Q: What chemical problem does this site on a bacterial anti-sigma factor antagonist pose for a nanobody?

A: It mixes grease with charge. Leucines, valines and a phenylalanine lie across helices and a loop, beside several acidic side chains and an arginine. A binder has to cover the nonpolar surface without stranding those charges. All structures and binding effects here are computed, not measured.

Q: The target sequence is: MDSNKFTEQELTGHISLITLGNMLDNYNAEQLVQAILRAQERDFKYIIIDCERLEFLSSAGVGAILGTIETSRESGGDIILCNLSGTIAHVLQVLDLHDFLTTAATRQEALAICGAKQGSPS

The starting nanobody is: DVQLQASGGGSVQAGGSLRLSCVASQNIFSKSLNGWYRQVPGSQRERVALIAGRFTNYAGSVEGRFTISRDNAKNSIYLQMNNLKPEDSAVYYCRAGNGKGYWGQGTQVTVSS

Numbering runs sequentially along each chain, with no antibody scheme. How do the two meet?

A: The binder's CDR2 loop lies against target Leu66 and the stretch from Val94 to Leu97, while its CDR3 faces target Glu70, Arg73 and Glu74. Framework Arg47 hydrogen-bonds to the backbone of target Gly67. This design is the reference until a variant is predicted to beat it. Substitutions are always in the binder.

Q: Take Leu33 to His, Leu50 to Phe and Gly53 to Ile. Both leucines rest on target Leu66, Leu33 also meets Glu70 and Phe100, and Gly53 skims the target's loop. Does binding drop?

A: Yes, predicted binding drops sharply, and no reliable pose emerges. Two rings and a branched side chain may crowd the interface, but their effects cannot be separated.

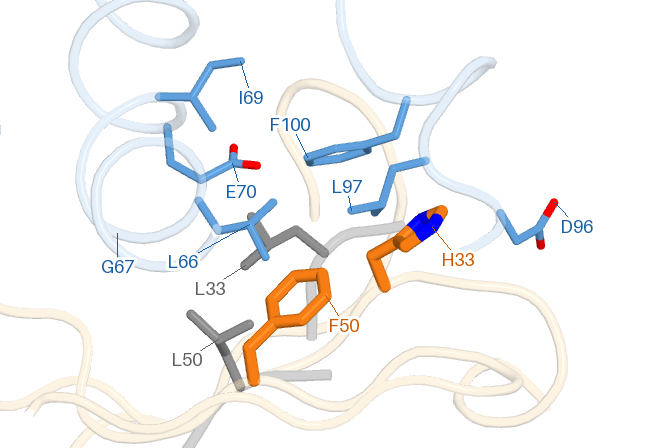
Leu33 to His and Leu50 to Phe near target Leu66, Glu70 and Phe100, with old side chains gray, new ones orange and target residues blue. Dashes in these pictures mark polar contacts in a single prediction; only those that persist from model to model count as bonds in the text.

Q: Binder Arg54 hydrogen-bonds to the backbone of target Val94 and Leu95, and binder Arg95 forms salt bridges with target Glu70 and Glu74. What is expected of Arg54 to His with Arg95 to Asn?

A: Probably much weaker binding, with no convincing placement. Losing two long, positive side chains beside an acidic surface is a plausible cause.

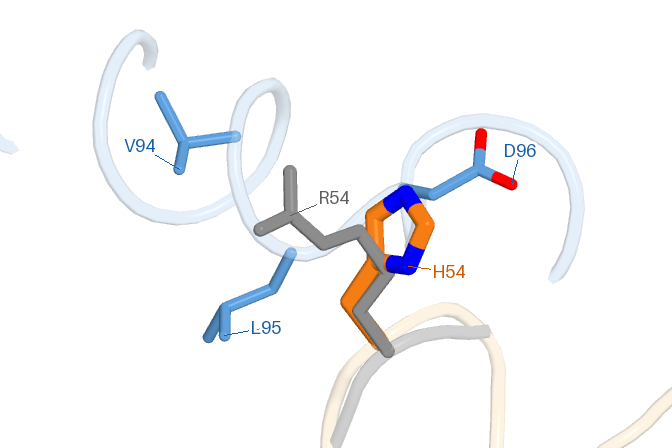
Arg54 to His beside target Val94, Leu95 and Asp96.

Q: Ser32, in CDR1, only grazes target Phe100. Would Ser32 to Asp bind better or worse than the reference?

A: Far worse, by prediction, and the complex is left uncertain. So faint a contact does not explain that, though a carboxylate may be unwelcome near an acidic site.

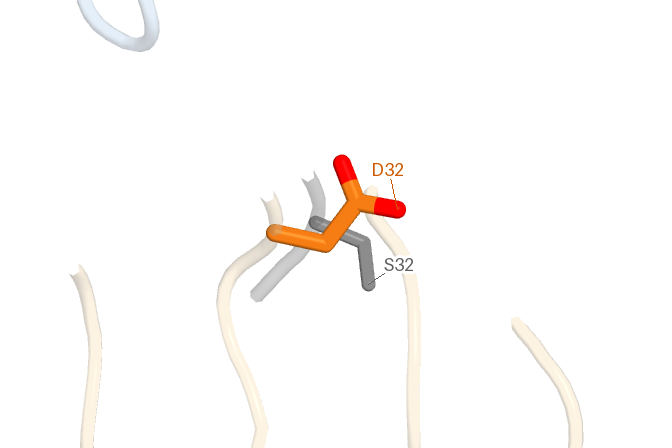
Ser32 to Asp, with no target residue close enough to draw.

Q: Consider Gly53 to Arg, Asn57 to His and Asn98 to Gly. Gly53 skims the target's loop and Asn57 its Ser59 and Gly63, while Asn98 hydrogen-bonds to target Arg73 and rests on Phe100. Does binding drop?

A: Yes, it is predicted to drop. Arg53 forms salt bridges with target Asp96 and Asp99, His57 bonds to target Ser59, and the CDR3 backbone bonds to target Glu70 and Glu74. However, Asn98's contacts go, as do binder Arg95's salt bridges, and those losses may outweigh the gains.

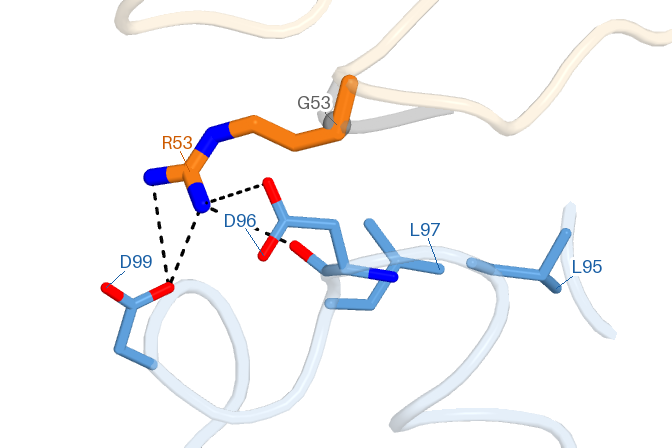
Gly53 to Arg near target Asp96 and Asp99.

Q: What is the expected outcome of Arg54 to Ile with Gly99 to Asp? Arg54 holds the target's backbone, and Gly99 brushes target Arg73 and Glu74.

A: Probably greatly diminished binding, without a trustworthy pose. Isoleucine has no side-chain hydrogen-bond donor, and aspartate could repel target Glu74. Either might be responsible.

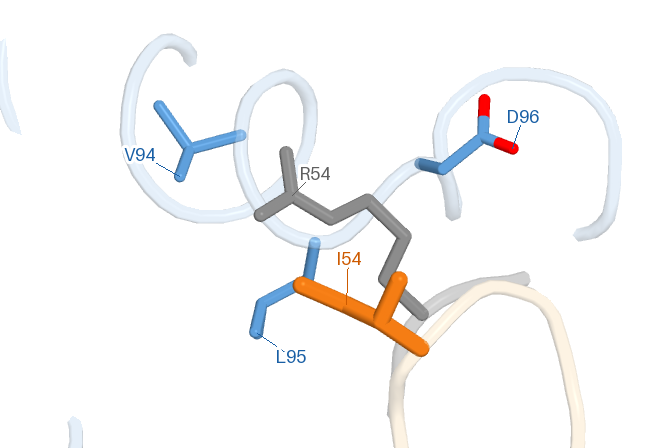
Arg54 to Ile next to target Val94, Leu95 and Asp96.

Q: Phe55 nestles among target Ser59, Val62, Gly63, Leu66, Leu95 and Leu97. Is Phe55 to Lys better or worse?

A: It is predicted to be far worse, and no dependable binding mode remains. This pocket is mostly nonpolar, so lysine would presumably bury a charge while giving up the ring's broad contact.

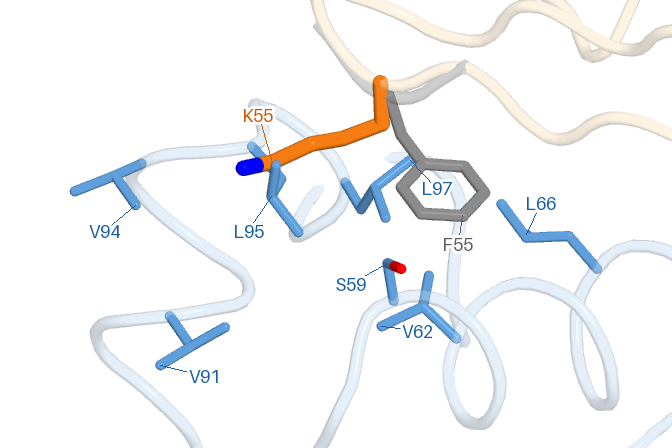
Phe55 to Lys laid onto the earlier design's pose, among target Val62, Leu66, Leu95 and Leu97.

Q: Judge Leu33 to Ile, Arg54 to Val and Gly99 to Asn. Leu33 touches target Leu66, Glu70 and Phe100, Arg54 grips Val94 to Asp96, and Gly99 makes little contact. Does binding fall?

A: Yes, modelled binding falls. Ile33 lets go of target Glu70. Val54 keeps the backbone bond to target Leu95 but loses Val94 and Asp96, and Asn99 adds little. Binder Asn98 also releases target Arg73. The thinner polar network may account for the decline.

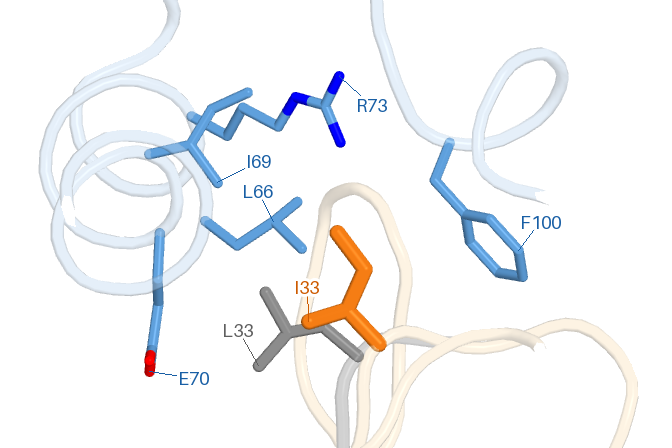
Leu33 to Ile near target Leu66, Glu70 and Phe100.

Q: Leu50 covers target Leu66, Asn98 meets Arg73 and Phe100, and Gly101 brushes Glu74. What should Leu50 to Ser, Asn98 to Phe and Gly101 to Asn do?

A: They probably weaken binding severely, and no credible pose is found. Serine may leave target Leu66 uncovered, and phenylalanine cannot replace asparagine's hydrogen bond, but no single cause is isolated.

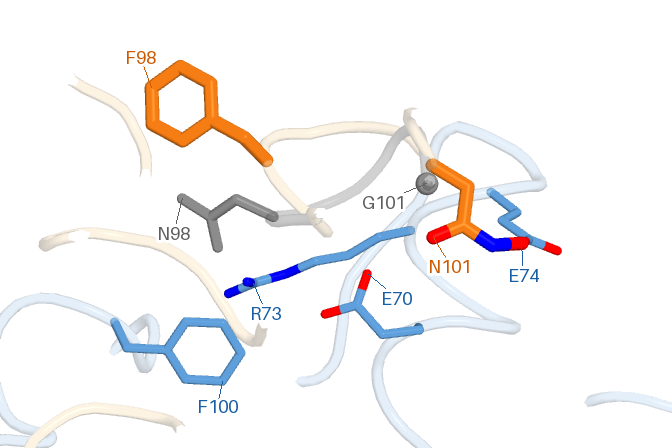
Asn98 to Phe and Gly101 to Asn near target Glu70, Arg73, Glu74 and Phe100.

Q: Ala52 just reaches target Leu66, Leu95 and Leu97, and Tyr58 has no lasting contact. Would Ala52 to Val with Tyr58 to Leu bind better or worse?

A: Better, by prediction, so this becomes the reference. Val52 settles against target Leu66, Leu97 and Phe100, although binder Phe55 slips off target Leu95. Leu58 stays clear of the target. Filling a nonpolar gap is the likely benefit, but neither substitution is assessed alone.

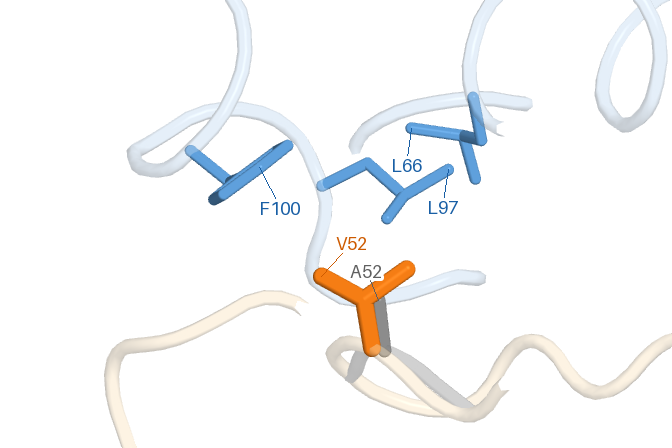
Ala52 to Val among target Leu66, Leu97 and Phe100.

Q: Asn98 still bonds to target Arg73 and lies on Phe100. Does binding drop with Asn98 to Arg?

A: Yes, computed binding drops. Arg98 finds no stable partner. The loss of asparagine's contacts probably matters, perhaps along with repulsion from target Arg73.

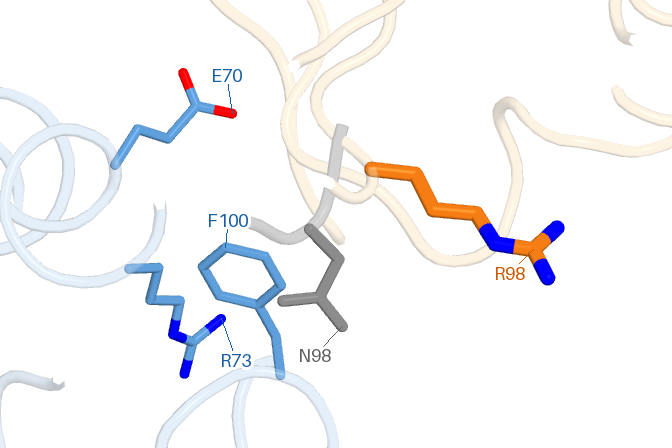
Asn98 to Arg near target Glu70, Arg73 and Phe100.

Q: What is expected of Gly97 to Ser with Asn98 to Gly? Gly97 grazes target Glu70 and Phe100, and Asn98 holds Arg73 and Phe100.

A: Probably diminished binding. Ser97 leans on target Glu70, but binder Leu33 loses that contact and Gly98 holds nothing. Again, Asn98's interactions seem to go without adequate replacement.

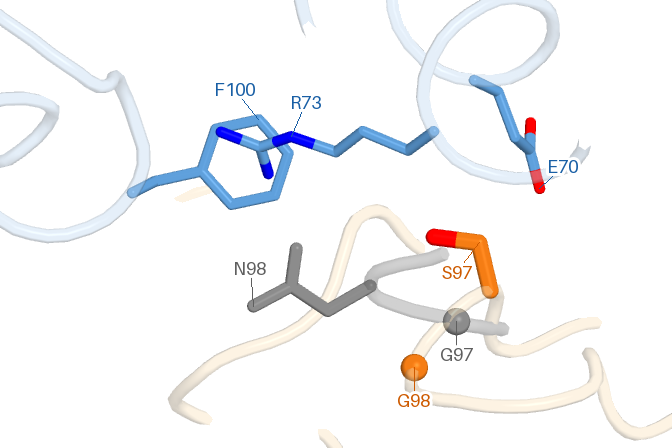
Gly97 to Ser and Asn98 to Gly near target Glu70, Arg73 and Phe100.

Q: In this reference, Asn57 has no persistent target contact. Would Asn57 to Glu be better or worse?

A: It is predicted to be better, and is carried forward. Glu57 merely brushes target Gly63, so the contacts do not explain the gain.

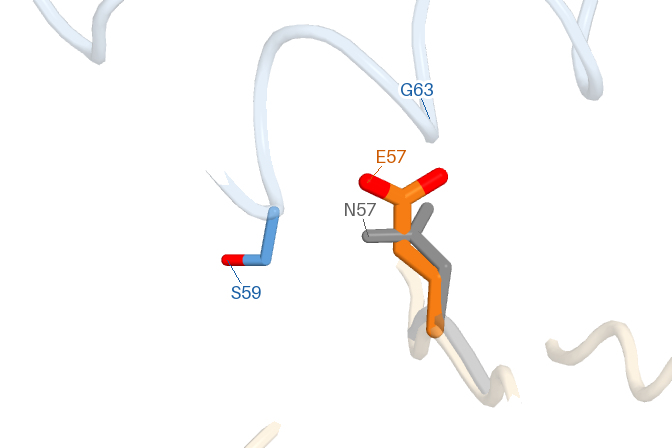
Asn57 to Glu near target Ser59 and Gly63.

Q: Leu33 lies on target Leu66, Glu70 and Phe100, and Gly53 skims Leu95 to Leu97. Does binding drop with Leu33 to Thr and Gly53 to Arg?

A: No, predicted binding holds steady, and the reference stays. Thr33 hydrogen-bonds to target Glu70 and keeps Phe100, but leaves Leu66, which binder Leu50 now contacts. Arg53 pairs with target Asp96 and Asp99, bonds to the Asp96 backbone, and lies along Leu97 and Phe100. Those gains may be offset by the smaller side chain at 33 or the cost of stripping water from charges.

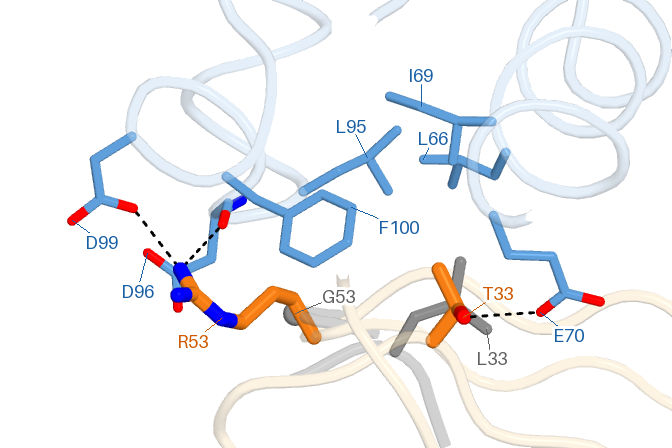
Leu33 to Thr and Gly53 to Arg near target Glu70, Asp96, Asp99 and Phe100.

Q: What is expected when Leu33 to Thr and Gly53 to Arg, replacing those same contacts, are joined by Gly101 to Ala? Gly101 now has no regular target partner.

A: Probably improved binding, and all three enter the reference. Arg53 makes the same contacts, while Thr33 rests on target Glu70 and Phe100. Binder Asn98 gives up target Arg73 and Phe100, and binder Arg95 loses its salt bridge to Glu70. Only Ala101 distinguishes this variant from the previous one, yet it scarcely touches target Glu74. It may work indirectly, by restricting the shape of CDR3.

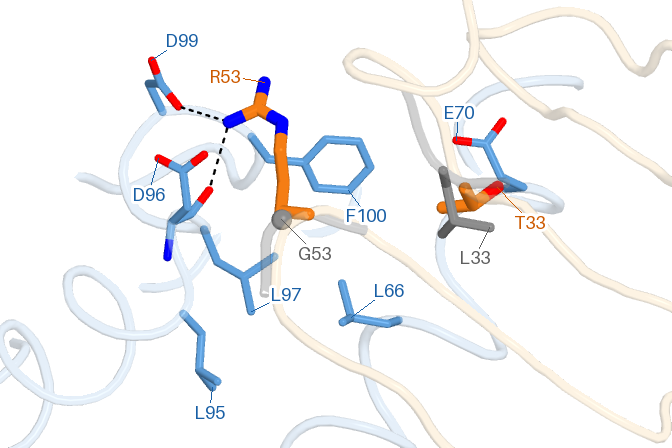
Leu33 to Thr and Gly53 to Arg among target Glu70, Asp96, Leu97, Asp99 and Phe100.

Q: Phe55 now sits against target Ser59, Val62, Gly63 and Leu66. Would Phe55 to Trp bind better or worse?

A: Worse, according to the prediction. Trp55 hydrogen-bonds to target Ser59 and reaches Leu95, so the contacts offer no clear reason. The larger ring may fit the pocket less comfortably.

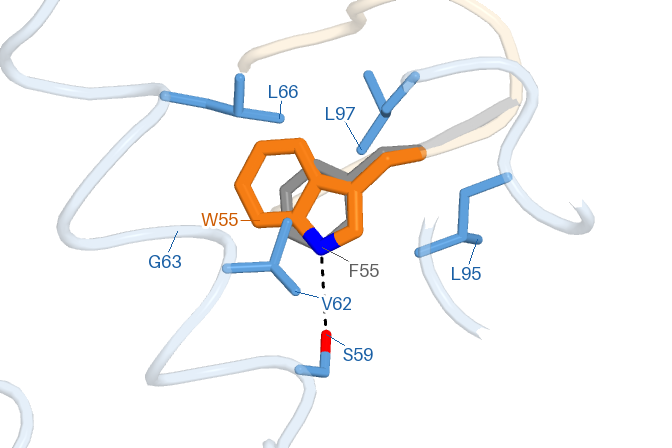
Phe55 to Trp among target Ser59, Val62, Leu66 and Leu95.

Q: Judge Asn98 to Thr with Gly99 to Val. Asn98 now only grazes target Glu70, while Gly99 bonds to it through the backbone. Does binding drop?

A: Yes, it is expected to drop. Both new residues just brush target Arg73 and Glu74. The backbone bond disappears, although binder Thr33 and Arg95 gain polar contacts with target Glu70. Branched side chains may disfavor a turn that glycine and asparagine allow.

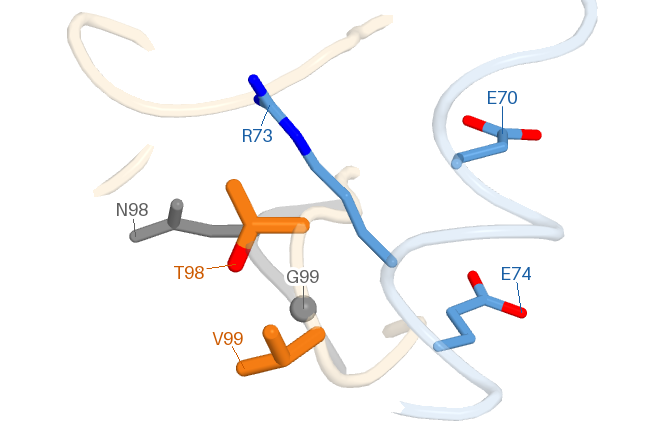
Asn98 to Thr and Gly99 to Val near target Glu70, Arg73 and Glu74.

Q: Leu50 touches target Leu66, Val52 meets Leu66, Leu97 and Phe100, and Lys100 skims Glu74. What is expected of Leu50 to Phe, Val52 to Leu and Lys100 to Ser?

A: Probably much weaker binding. The larger residues keep the same partners, and Ser100 has none. Binder Arg47 loses its bond to target Gly67, and Arg53 lifts off target Phe100. Extra bulk may push the surfaces apart, though the lost lysine charge could contribute.

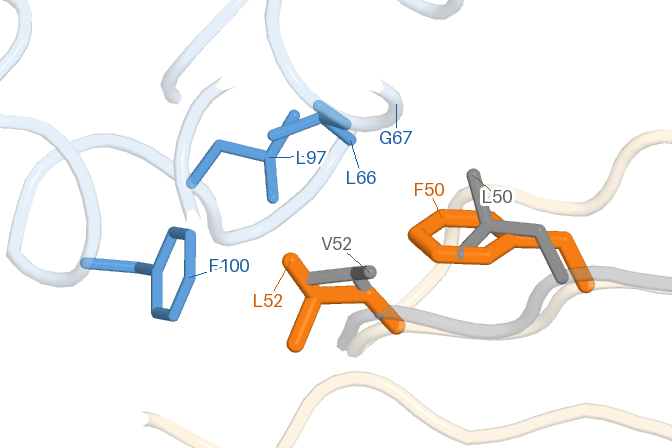
Leu50 to Phe and Val52 to Leu near target Leu66, Gly67, Leu97 and Phe100.

Q: Which design comes out best overall?

A: The one carrying Leu33 to Thr, Ala52 to Val, Gly53 to Arg, Asn57 to Glu, Tyr58 to Leu and Gly101 to Ala. It has a confidently modelled interface and is predicted to bind far better than the start.

Its sequence is: DVQLQASGGGSVQAGGSLRLSCVASQNIFSKSTNGWYRQVPGSQRERVALIVRRFTELAGSVEGRFTISRDNAKNSIYLQMNNLKPEDSAVYYCRAGNGKAYWGQGTQVTVSS

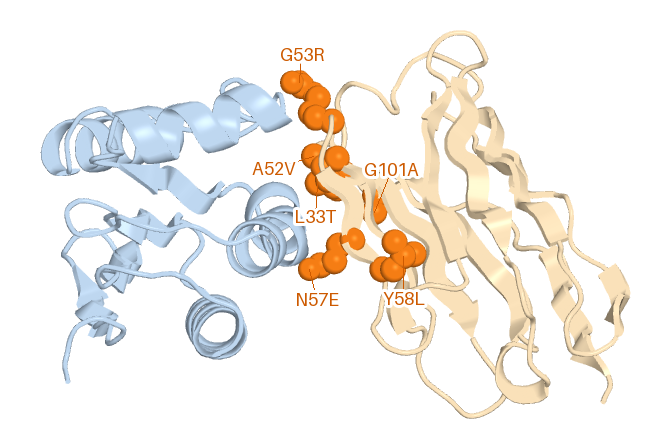
The whole final complex, with the target pale blue, the binder pale orange and side chains that differ from the start as orange spheres.

Q: What does this target want from a binder?

A: The predictions favor a snug nonpolar center: binder Phe55 in the pocket by target Val62, Leu50 on target Leu66, and Val52 against target Leu66, Leu97 and Phe100. Thr33 is accepted beside target Glu70.

Around that center they favor arginines. Binder Arg47 and Arg54 hold the target's backbone, and Arg95 pairs with target Glu74. Arg53 spans target Asp96 and Asp99, though it features in a predicted gain only alongside Thr33 and Ala101. They also favor binder Glu57 and keeping Asn98 and Gly99.

They disfavor lysine or tryptophan at binder position 55 and aspartate at 32. From combined substitutions, and so less certainly, they also argue against extra bulk at 50, enlarging Val52 or giving up Arg54. Added contacts alone do not ensure better predicted binding.